# Fitting a minibinder to a helical surface on a cupin protein

The surface this binder covers is a helical stretch where tyrosine, methionine and leucine offer hydrophobic footholds among charged side chains. It belongs to a Cupin 2 conserved barrel domain-containing protein from Acidobacteriota.

Target sequence, possibly a single domain: MERVAKEILKDVALEETAPKPRAHKNPVDHWAPAVLLERAAYLRKMAKLGDGSASEVLKEYPQHCAMLSFRSRSGEAEVHEKWADLFVVLAGTATLITGGVVAEARIVAPGETRGTAIESGTRQTLRAGELTHVPAGTPHQILLAGENTITCLVMKVQEMQ

Starting minibinder, 63 residues: MTEEERKEREKLLAENPEPIEEFRAALAEGRMPPVDFSDFTTDDPELILDALDEAIDEYLAEQ

Folding the sequences together gives this model.
Amino acid sequence: MERVAKEILKDVALEETAPKPRAHKNPVDHWAPAVLLERAAYLRKMAKLGDGSASEVLKEYPQHCAMLSFRSRSGEAEVHEKWADLFVVLAGTATLITGGVVAEARIVAPGETRGTAIESGTRQTLRAGELTHVPAGTPHQILLAGENTITCLVMKVQEMQ
Amino acid sequence: MTEEERKEREKLLAENPEPIEEFRAALAEGRMPPVDFSDFTTDDPELILDALDEAIDEYLAEQ
Repeated sequence: MERVAKEILKDVALEETAPKPRAHKNPVDHWAPAVLLERAAYLRKMAKLGDGSASEVLKEYPQHCAMLSFRSRSGEAEVHEKWADLFVVLAGTATLITGGVVAEARIVAPGETRGTAIESGTRQTLRAGELTHVPAGTPHQILLAGENTITCLVMKVQEMQ
Repeated sequence: MTEEERKEREKLLAENPEPIEEFRAALAEGRMPPVDFSDFTTDDPELILDALDEAIDEYLAEQ
């Protein structure tokens, strides 16, 4: 944290001598927390039509996208070779498993692996307000106990080699 | 559900037949239903959500 803060301050100081800020032609997107929770309540309704989970893309950008995700059932083990996940829990709780080995691994698309479980991974409880970063290529899986649910805002970010 | 809530939902359905009909049609066709809350005459999202939930329950009961 201190190292990152120092780098940010250096950038600010250098910015004082930088060219004028450019006007952007693309709009700035903004979602208030209440709007996100209303869309999450909609996803909870849509989850009844499927397997107890639903998600939607809020906005796509050239190298990342914002998504909203609701789960009432555990997910598959996933690996995204080209994409990192940054996500914050908006409501609910779950167990996150990361790393380890994906059981019954199958490739469902280029750079996209799914499996039934993660063996020998690291477990972490996720709670509202917490931010998690899962690097590209890292196996991860969300597990739910009992009647727990979880709602997340997810940023999928393309990682460069 | 209270009687007041039922009356408000019935009014919403009567005033907004097209977005509900489109939602029901998408369900019947196996498509992902589109929902734009701005298509409704109310800005109360709870009323919209209740109407959609009822449509989903009716669809599932018919399967």

The binder initially covers the target from E38 to L49, using its second helix, its third helix and the loop between them. All structures and binding outcomes here are computed, with no measured affinities behind them. Each trial mutates the best design so far, called the parent, and is compared with it.

## Trial 1: P45Y + D53Q + L60N

P45Y + D53Q + L60N is predicted to weaken binding. In the parent's third helix, P45 rests against target E38, D53 forms salt bridges with target K45 and K48, and L60 grazes target K48 and L49. Glutamine lacks the charge that suits those lysines, a plausible cost, but the variant cannot be placed reliably enough to check.

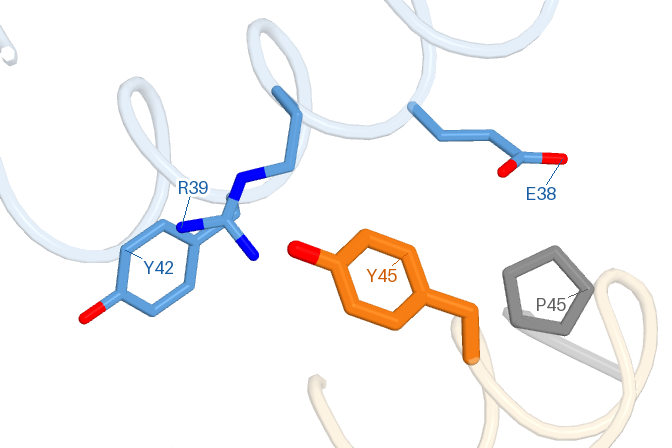
P45Y overlaid on the parent's pose near target E38, R39 and Y42, with the old side chain gray, the new one orange and target residues blue. These views use one predicted model apiece and draw its polar contacts as dashes; the discussion ignores those that don't recur across predictions.

## Trial 2: P33I + I56A + L60D

Predicted affinity is lower with P33I + I56A + L60D. The parent's P33 lies against target M46 and makes a backbone hydrogen bond to target Y42, while its I56 nestles among target K45, K48 and L49. The new contacts are uncertain, though alanine would probably leave much of isoleucine's space empty.

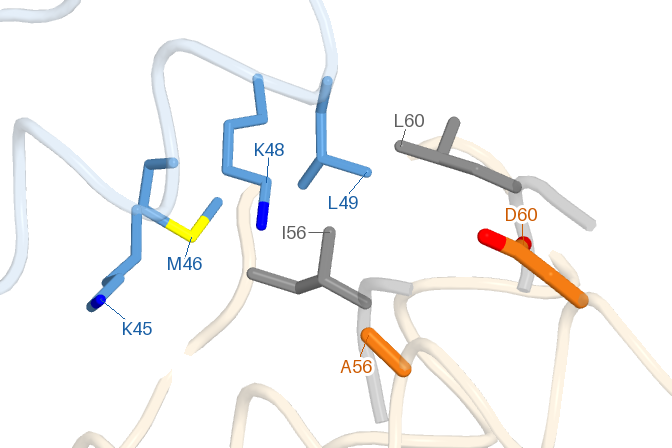
I56A and L60D overlaid on the parent's pose, beside target K45, M46, K48 and L49.

## Trial 3: F37L + L52V + I56L

Computed binding goes down for F37L + L52V + I56L. In the parent, F37 brushes target R39 and Y42, L52 leans on that tyrosine, and I56 meets target K45, K48 and L49. All three replacements remain hydrophobic, which suggests that size and shape matter, although no dependable pose emerges to show how.

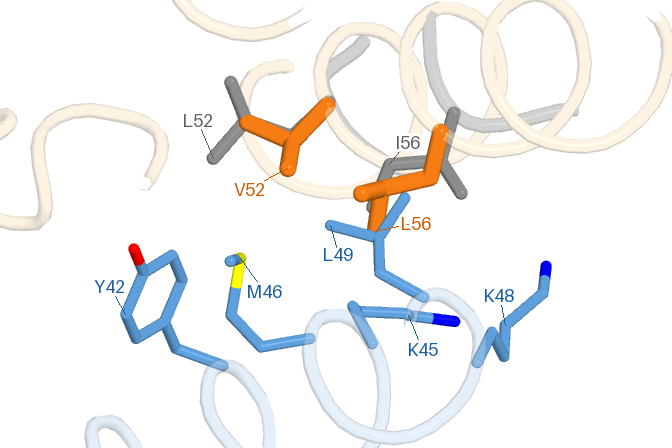
I56L and L52V overlaid on the parent's pose, near target Y42, K45, K48 and L49.

## Trial 4: A55I

A55I is predicted to be helpful, and this variant becomes the parent. Position 55 lies in the binder's third helix and makes no lasting target contact as either alanine or isoleucine, so its contacts do not explain the gain. The larger side chain may improve packing within the binder.

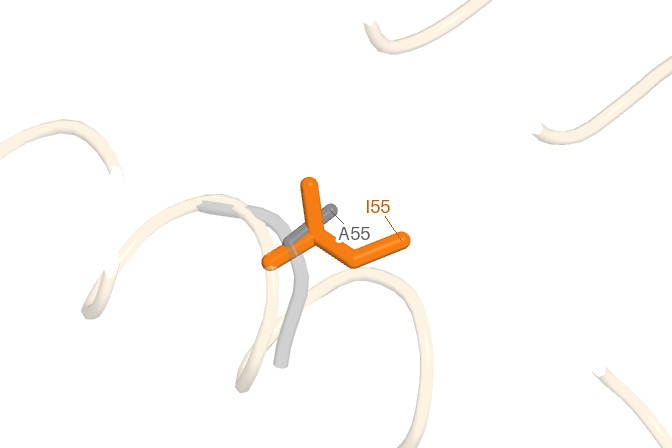
A55I, with no target residue close enough to draw.

## Trial 5: D36S + F37L + L60F

With D36S + F37L + L60F, predicted affinity is much lower. The current parent's F37 sits against target E38 and its L60 against target K48, while its D36 has no steady partner. The variant's placement is unresolved. F37L has now appeared in two losing combinations, hinting that the ring is useful, but neither isolates it.

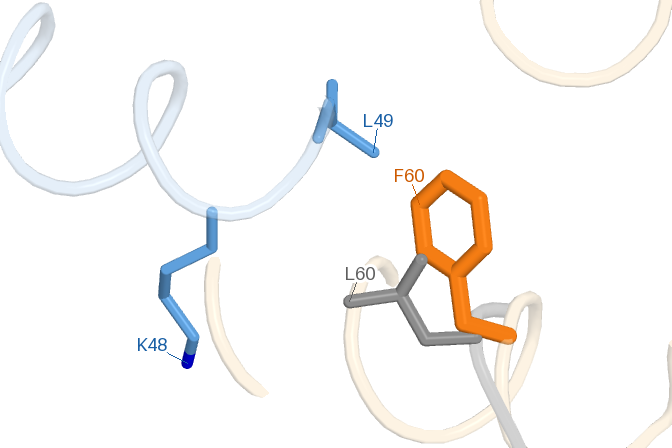
L60F overlaid on the parent's pose, next to target K48 and L49.

## Trial 6: L49W + D53Q + L60D

L49W + D53Q + L60D is predicted to be very harmful. Binder L49 fits among target A41, Y42 and K45, where tryptophan may be too bulky. The other mutations remove the charge that pairs with target K45 and K48, and the leucine that rests on the latter. Without a credible pose, any of these could be responsible.

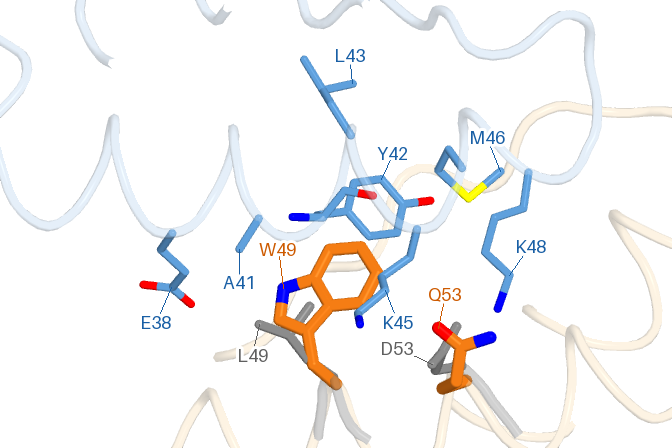
L49W and D53Q overlaid on the parent's pose, facing target A41, Y42, K45 and K48.

## Trial 7: M32K + P34D + V35P

Computed binding goes up sharply with M32K + P34D + V35P, and all three loop mutations join A55I in the parent. Binder position 32 trades packing against target M46 for a hydrogen bond to the backbone of target S55. Where binder P34 had no regular partner, aspartate forms a salt bridge with target R39, despite lying near the like charge of target E56.

Binder P35 keeps valine's backbone hydrogen bond to target R39 and its packing on target Y42, which binder F23 now also touches. New polar links and a stiffer loop could both contribute, but their effects cannot be separated here.

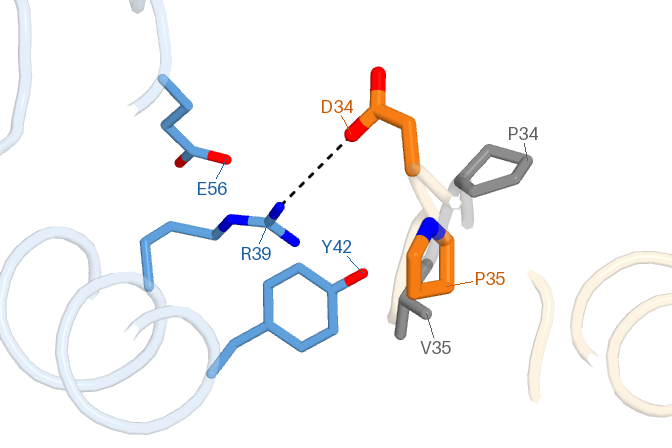
V35P and P34D with target R39, Y42 and E56.

## Trial 8: F23L + F37M + L52F

F23L + F37M + L52F is predicted to weaken binding greatly. All three parent residues touch target Y42, reaching it from the second helix, loop and third helix respectively. Reshaping so much of the tyrosine's surroundings at once may spoil the fit, though the variant yields no trustworthy contacts to inspect.

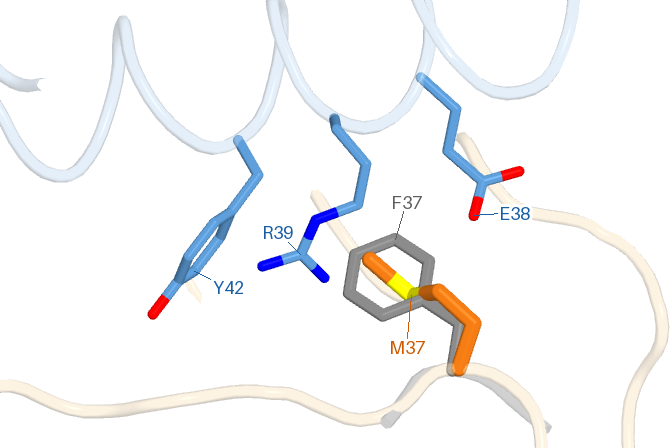
F37M overlaid on the parent's pose, near target E38, R39 and Y42.

## Trial 9: P35R + F37E + L49I

Predicted affinity is far lower for P35R + F37E + L49I. The parent's P35, F37 and L49 each press against target Y42, and two now become charged. Binder F37 also contacts target E38, so a glutamate there could be repelled. That remains an inference, since the new binding geometry is uncertain.

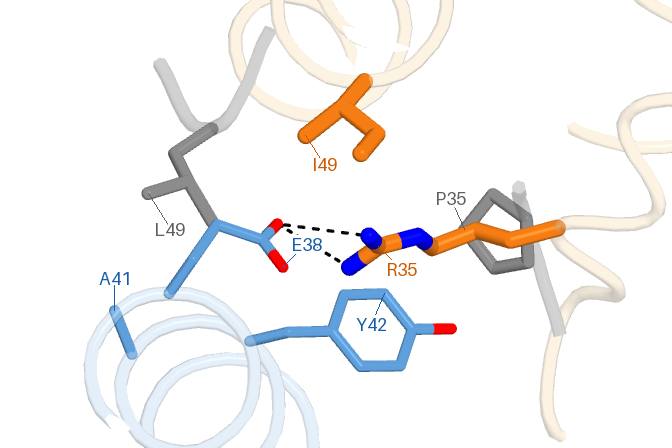
P35R and L49I with target E38, A41 and Y42.

## Trial 10: K32P + P33A + P35V

For K32P + P33A + P35V, computed binding goes down steeply. These parent loop residues hydrogen-bond to target S55, Y42 and R39 respectively, and the variant has no convincing pose. Because proline restricts the backbone, adding one and removing two may bend the loop away from its partners.

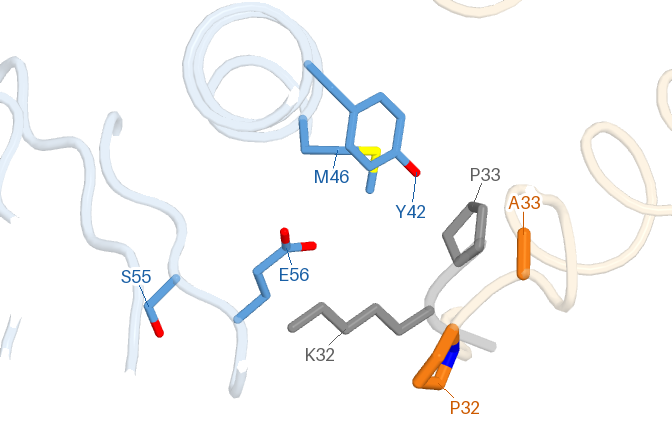
K32P and P33A overlaid on the parent's pose, beside target Y42, M46, S55 and E56.

## Trial 11: T41S

T41S is predicted to be harmless but brings no clear gain, so the parent keeps threonine. Neither side chain at this binder loop position steadily touches the target, consistent with the lost methyl group mattering little.

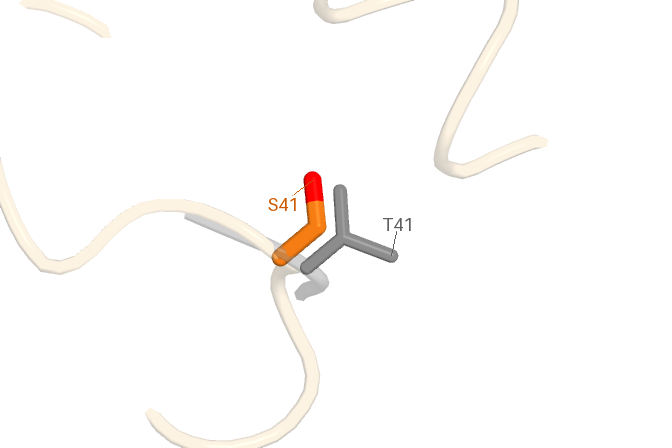
T41S, with no target residue near enough to show.

## Trial 12: D34P

On its own, D34P is predicted to be very harmful. Restoring proline to this loop position removes the salt bridge to target R39, and binder F37 loses contact with target E38. A backbone hydrogen bond to target Y42 and new packing between binder L49 and target K45 do not compensate. Aspartate is clearly preferred to proline in this parent, probably for its link to the arginine, though loop shape may also matter.

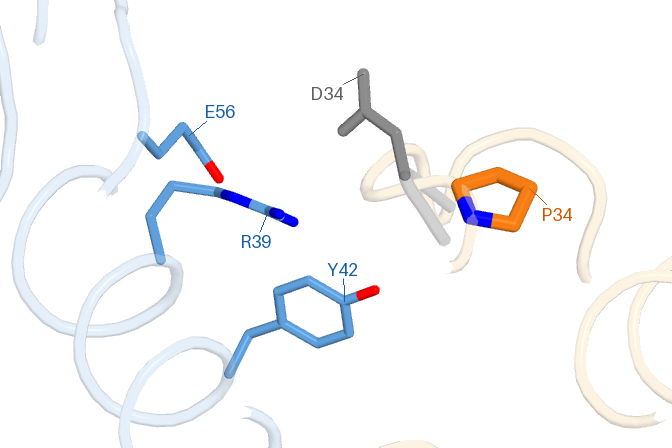
D34P with target R39, Y42 and E56.

## Trial 13: K32P + P33A + S38F

K32P + P33A + S38F is predicted to weaken binding. The binder adopts a different pose, and its positions 32 and 33 give up their contacts with target S55, Y42 and M46. The mutated residues gather at target E38 instead: proline skims it, alanine makes a backbone hydrogen bond to it, and phenylalanine, replacing a serine with no steady partner, lies against it and target A34. This seems a poor exchange.

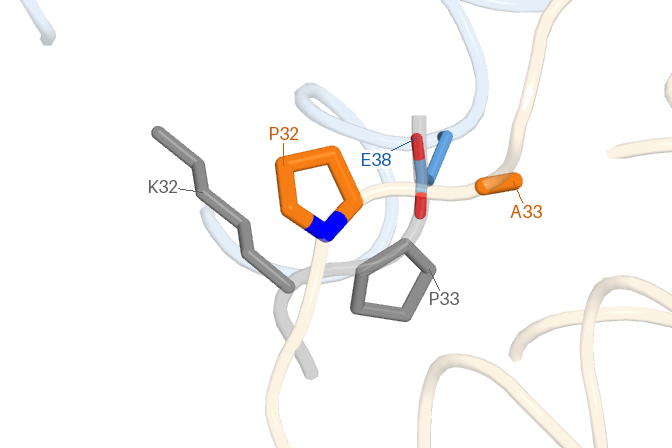
P33A and K32P near target E38, with the parent overlaid on the variant's pose.

## Trial 14: F37H + L49W + D53H

Computed binding goes down heavily with F37H + L49W + D53H. The parent's F37 and L49 both contact target Y42, and its D53 pairs with target K45 and K48. A more polar ring, extra bulk and a lost negative charge are all possible causes, and there is no reliable pose to distinguish them.

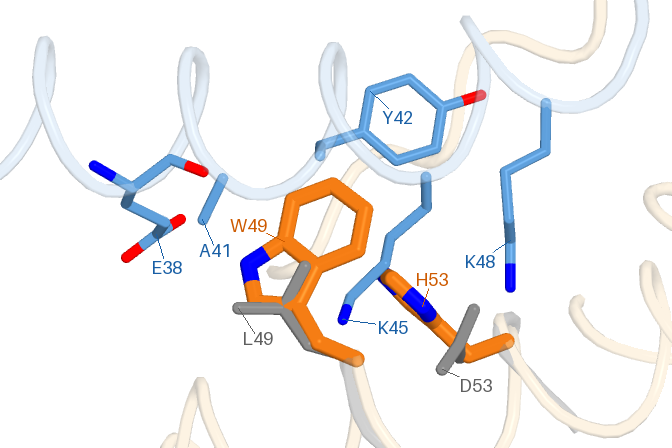
D53H and L49W overlaid on the parent's pose, opposite target A41, Y42, K45 and K48.

## Trial 15: K32L + D34N + P35A

Predicted affinity is about the same with K32L + D34N + P35A, and the parent stays. Binder position 32 loses its bond to target S55 and only grazes target L49, which gains contact with binder P33 and loses it with binder L60. Binder N34 replaces the salt bridge to target R39 with a hydrogen bond. Binder A35 preserves proline's contacts and adds a backbone hydrogen bond to target Y42.

The parent's lysine, aspartate and proline can therefore be replaced together, perhaps because the loop still holds target R39 from both positions 34 and 35.

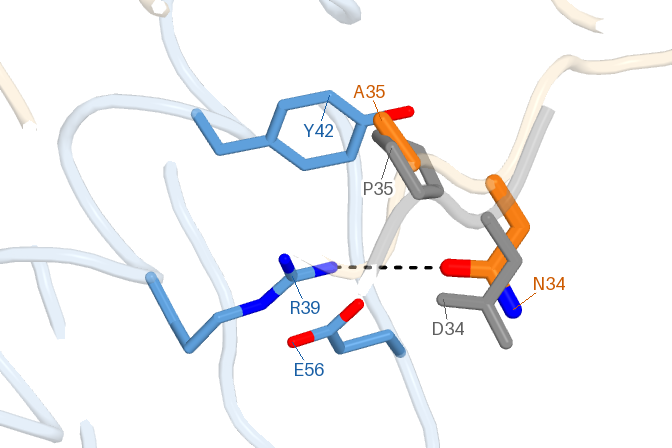
P35A and D34N with target R39, Y42 and E56.

## Trial 16: K32P + D34L + P35V

With K32P + D34L + P35V, predicted affinity is much lower. Binder V35 retains the contacts with target R39 and Y42, but binder P32 loses the bond to target S55. Leucine at binder position 34 offers the arginine no polar partner and merely brushes target Y42, from which binder F23 also parts. Alongside D34P and D34N, this suggests that position 34 benefits from a side chain that accepts hydrogen bonds, although the other mutations may share the blame.

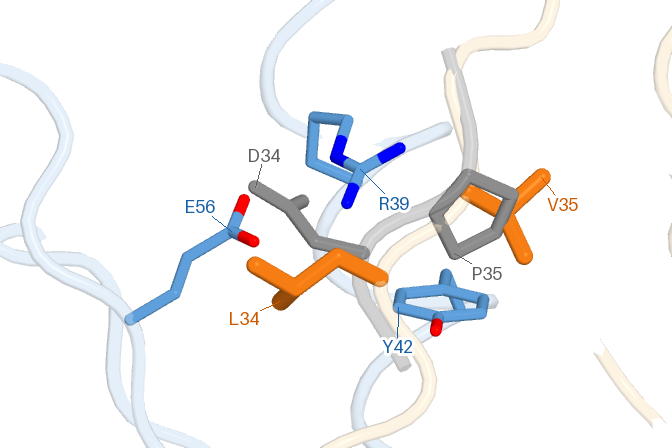
P35V and D34L with target R39, Y42 and E56.

## Trial 17: K32V + P35E + D57A

K32V + P35E + D57A is predicted to weaken binding severely. It removes the lysine that reaches target S55, puts a charge where proline rests on target Y42, and deletes the third-helix carboxylate that pairs with target K48. Each might hurt, but where this variant would sit is unclear.

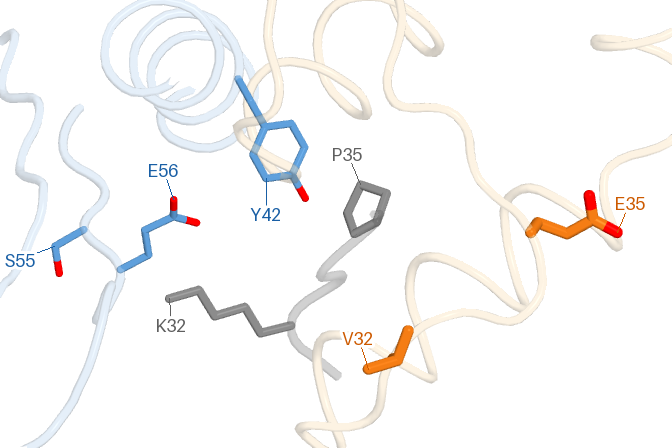
K32V and P35E overlaid on the parent's pose, near target Y42, S55 and E56.

## Trial 18: P19L + P45T + L52F

P19L + P45T + L52F is predicted to strengthen binding, and all three are kept. Binder T45 packs against target E38 as proline did and adds a hydrogen bond to it. Binder F52 takes over leucine's contact with target Y42, while position 19 in the second helix has no steady target contact before or after. Binder F23, L27 and L60 lose their packing on target Y42, L49 and K48 respectively.

The hydrogen bond and the aromatic pairing may outweigh those losses, but neither is tested alone. L52F also appeared in the much poorer variant of trial 8, so the accompanying mutations evidently matter.

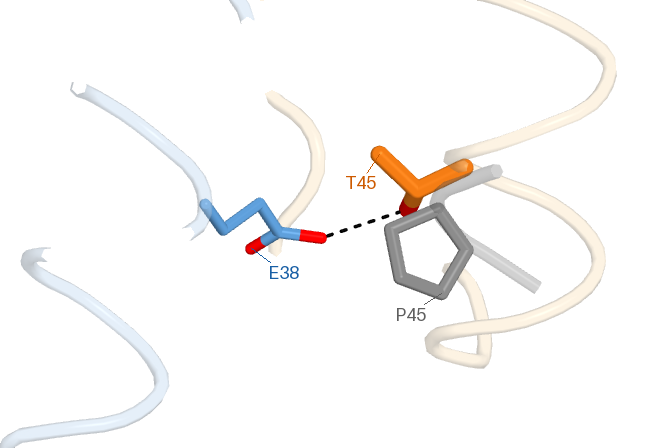
P45T beside target E38.

## The resulting design

The best design overall carries P19L + M32K + P34D + V35P + P45T + L52F + A55I. Its predicted affinity is far higher than that of the starting binder, and its interface is modelled with confidence.

Final sequence: MTEEERKEREKLLAENPELIEEFRAALAEGRKPDPDFSDFTTDDTELILDAFDEIIDEYLAEQ

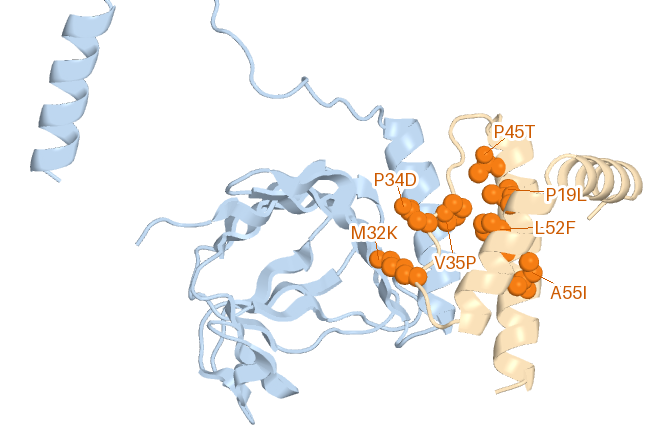
The whole final complex, with the target pale blue, the binder pale orange and side chains that differ from the start as orange spheres.

## What this target wants from a binder

The predictions favor a hydrophobic cradle around target Y42, supplied here by binder P35, F37, L49 and F52, with a backbone hydrogen bond from binder P33. Beside it, binder F23 and P33 cover target M46, and binder I56, Y59 and L60 cover target L49. Away from direct contact, isoleucine is favored over alanine at binder position 55.

They also favor polar partners for the surrounding charges. The best-supported case is target R39, held by the backbone of binder position 35 and by aspartate at binder position 34, where asparagine also serves in one combination. Binder D53 and D57 provide negative charges for target K48, and binder T45 hydrogen-bonds to target E38. The bond from binder K32 to target S55 appears dispensable in a suitable loop.

The clearest thing to avoid in the final loop is proline at binder position 34. The predictions also disfavor combinations that put proline at binder position 32, a charge at 35 or tryptophan at 49, or that replace binder P33, F37, D53, I56 or D57. Those mutations always came with others, so each is a caution rather than an isolated effect.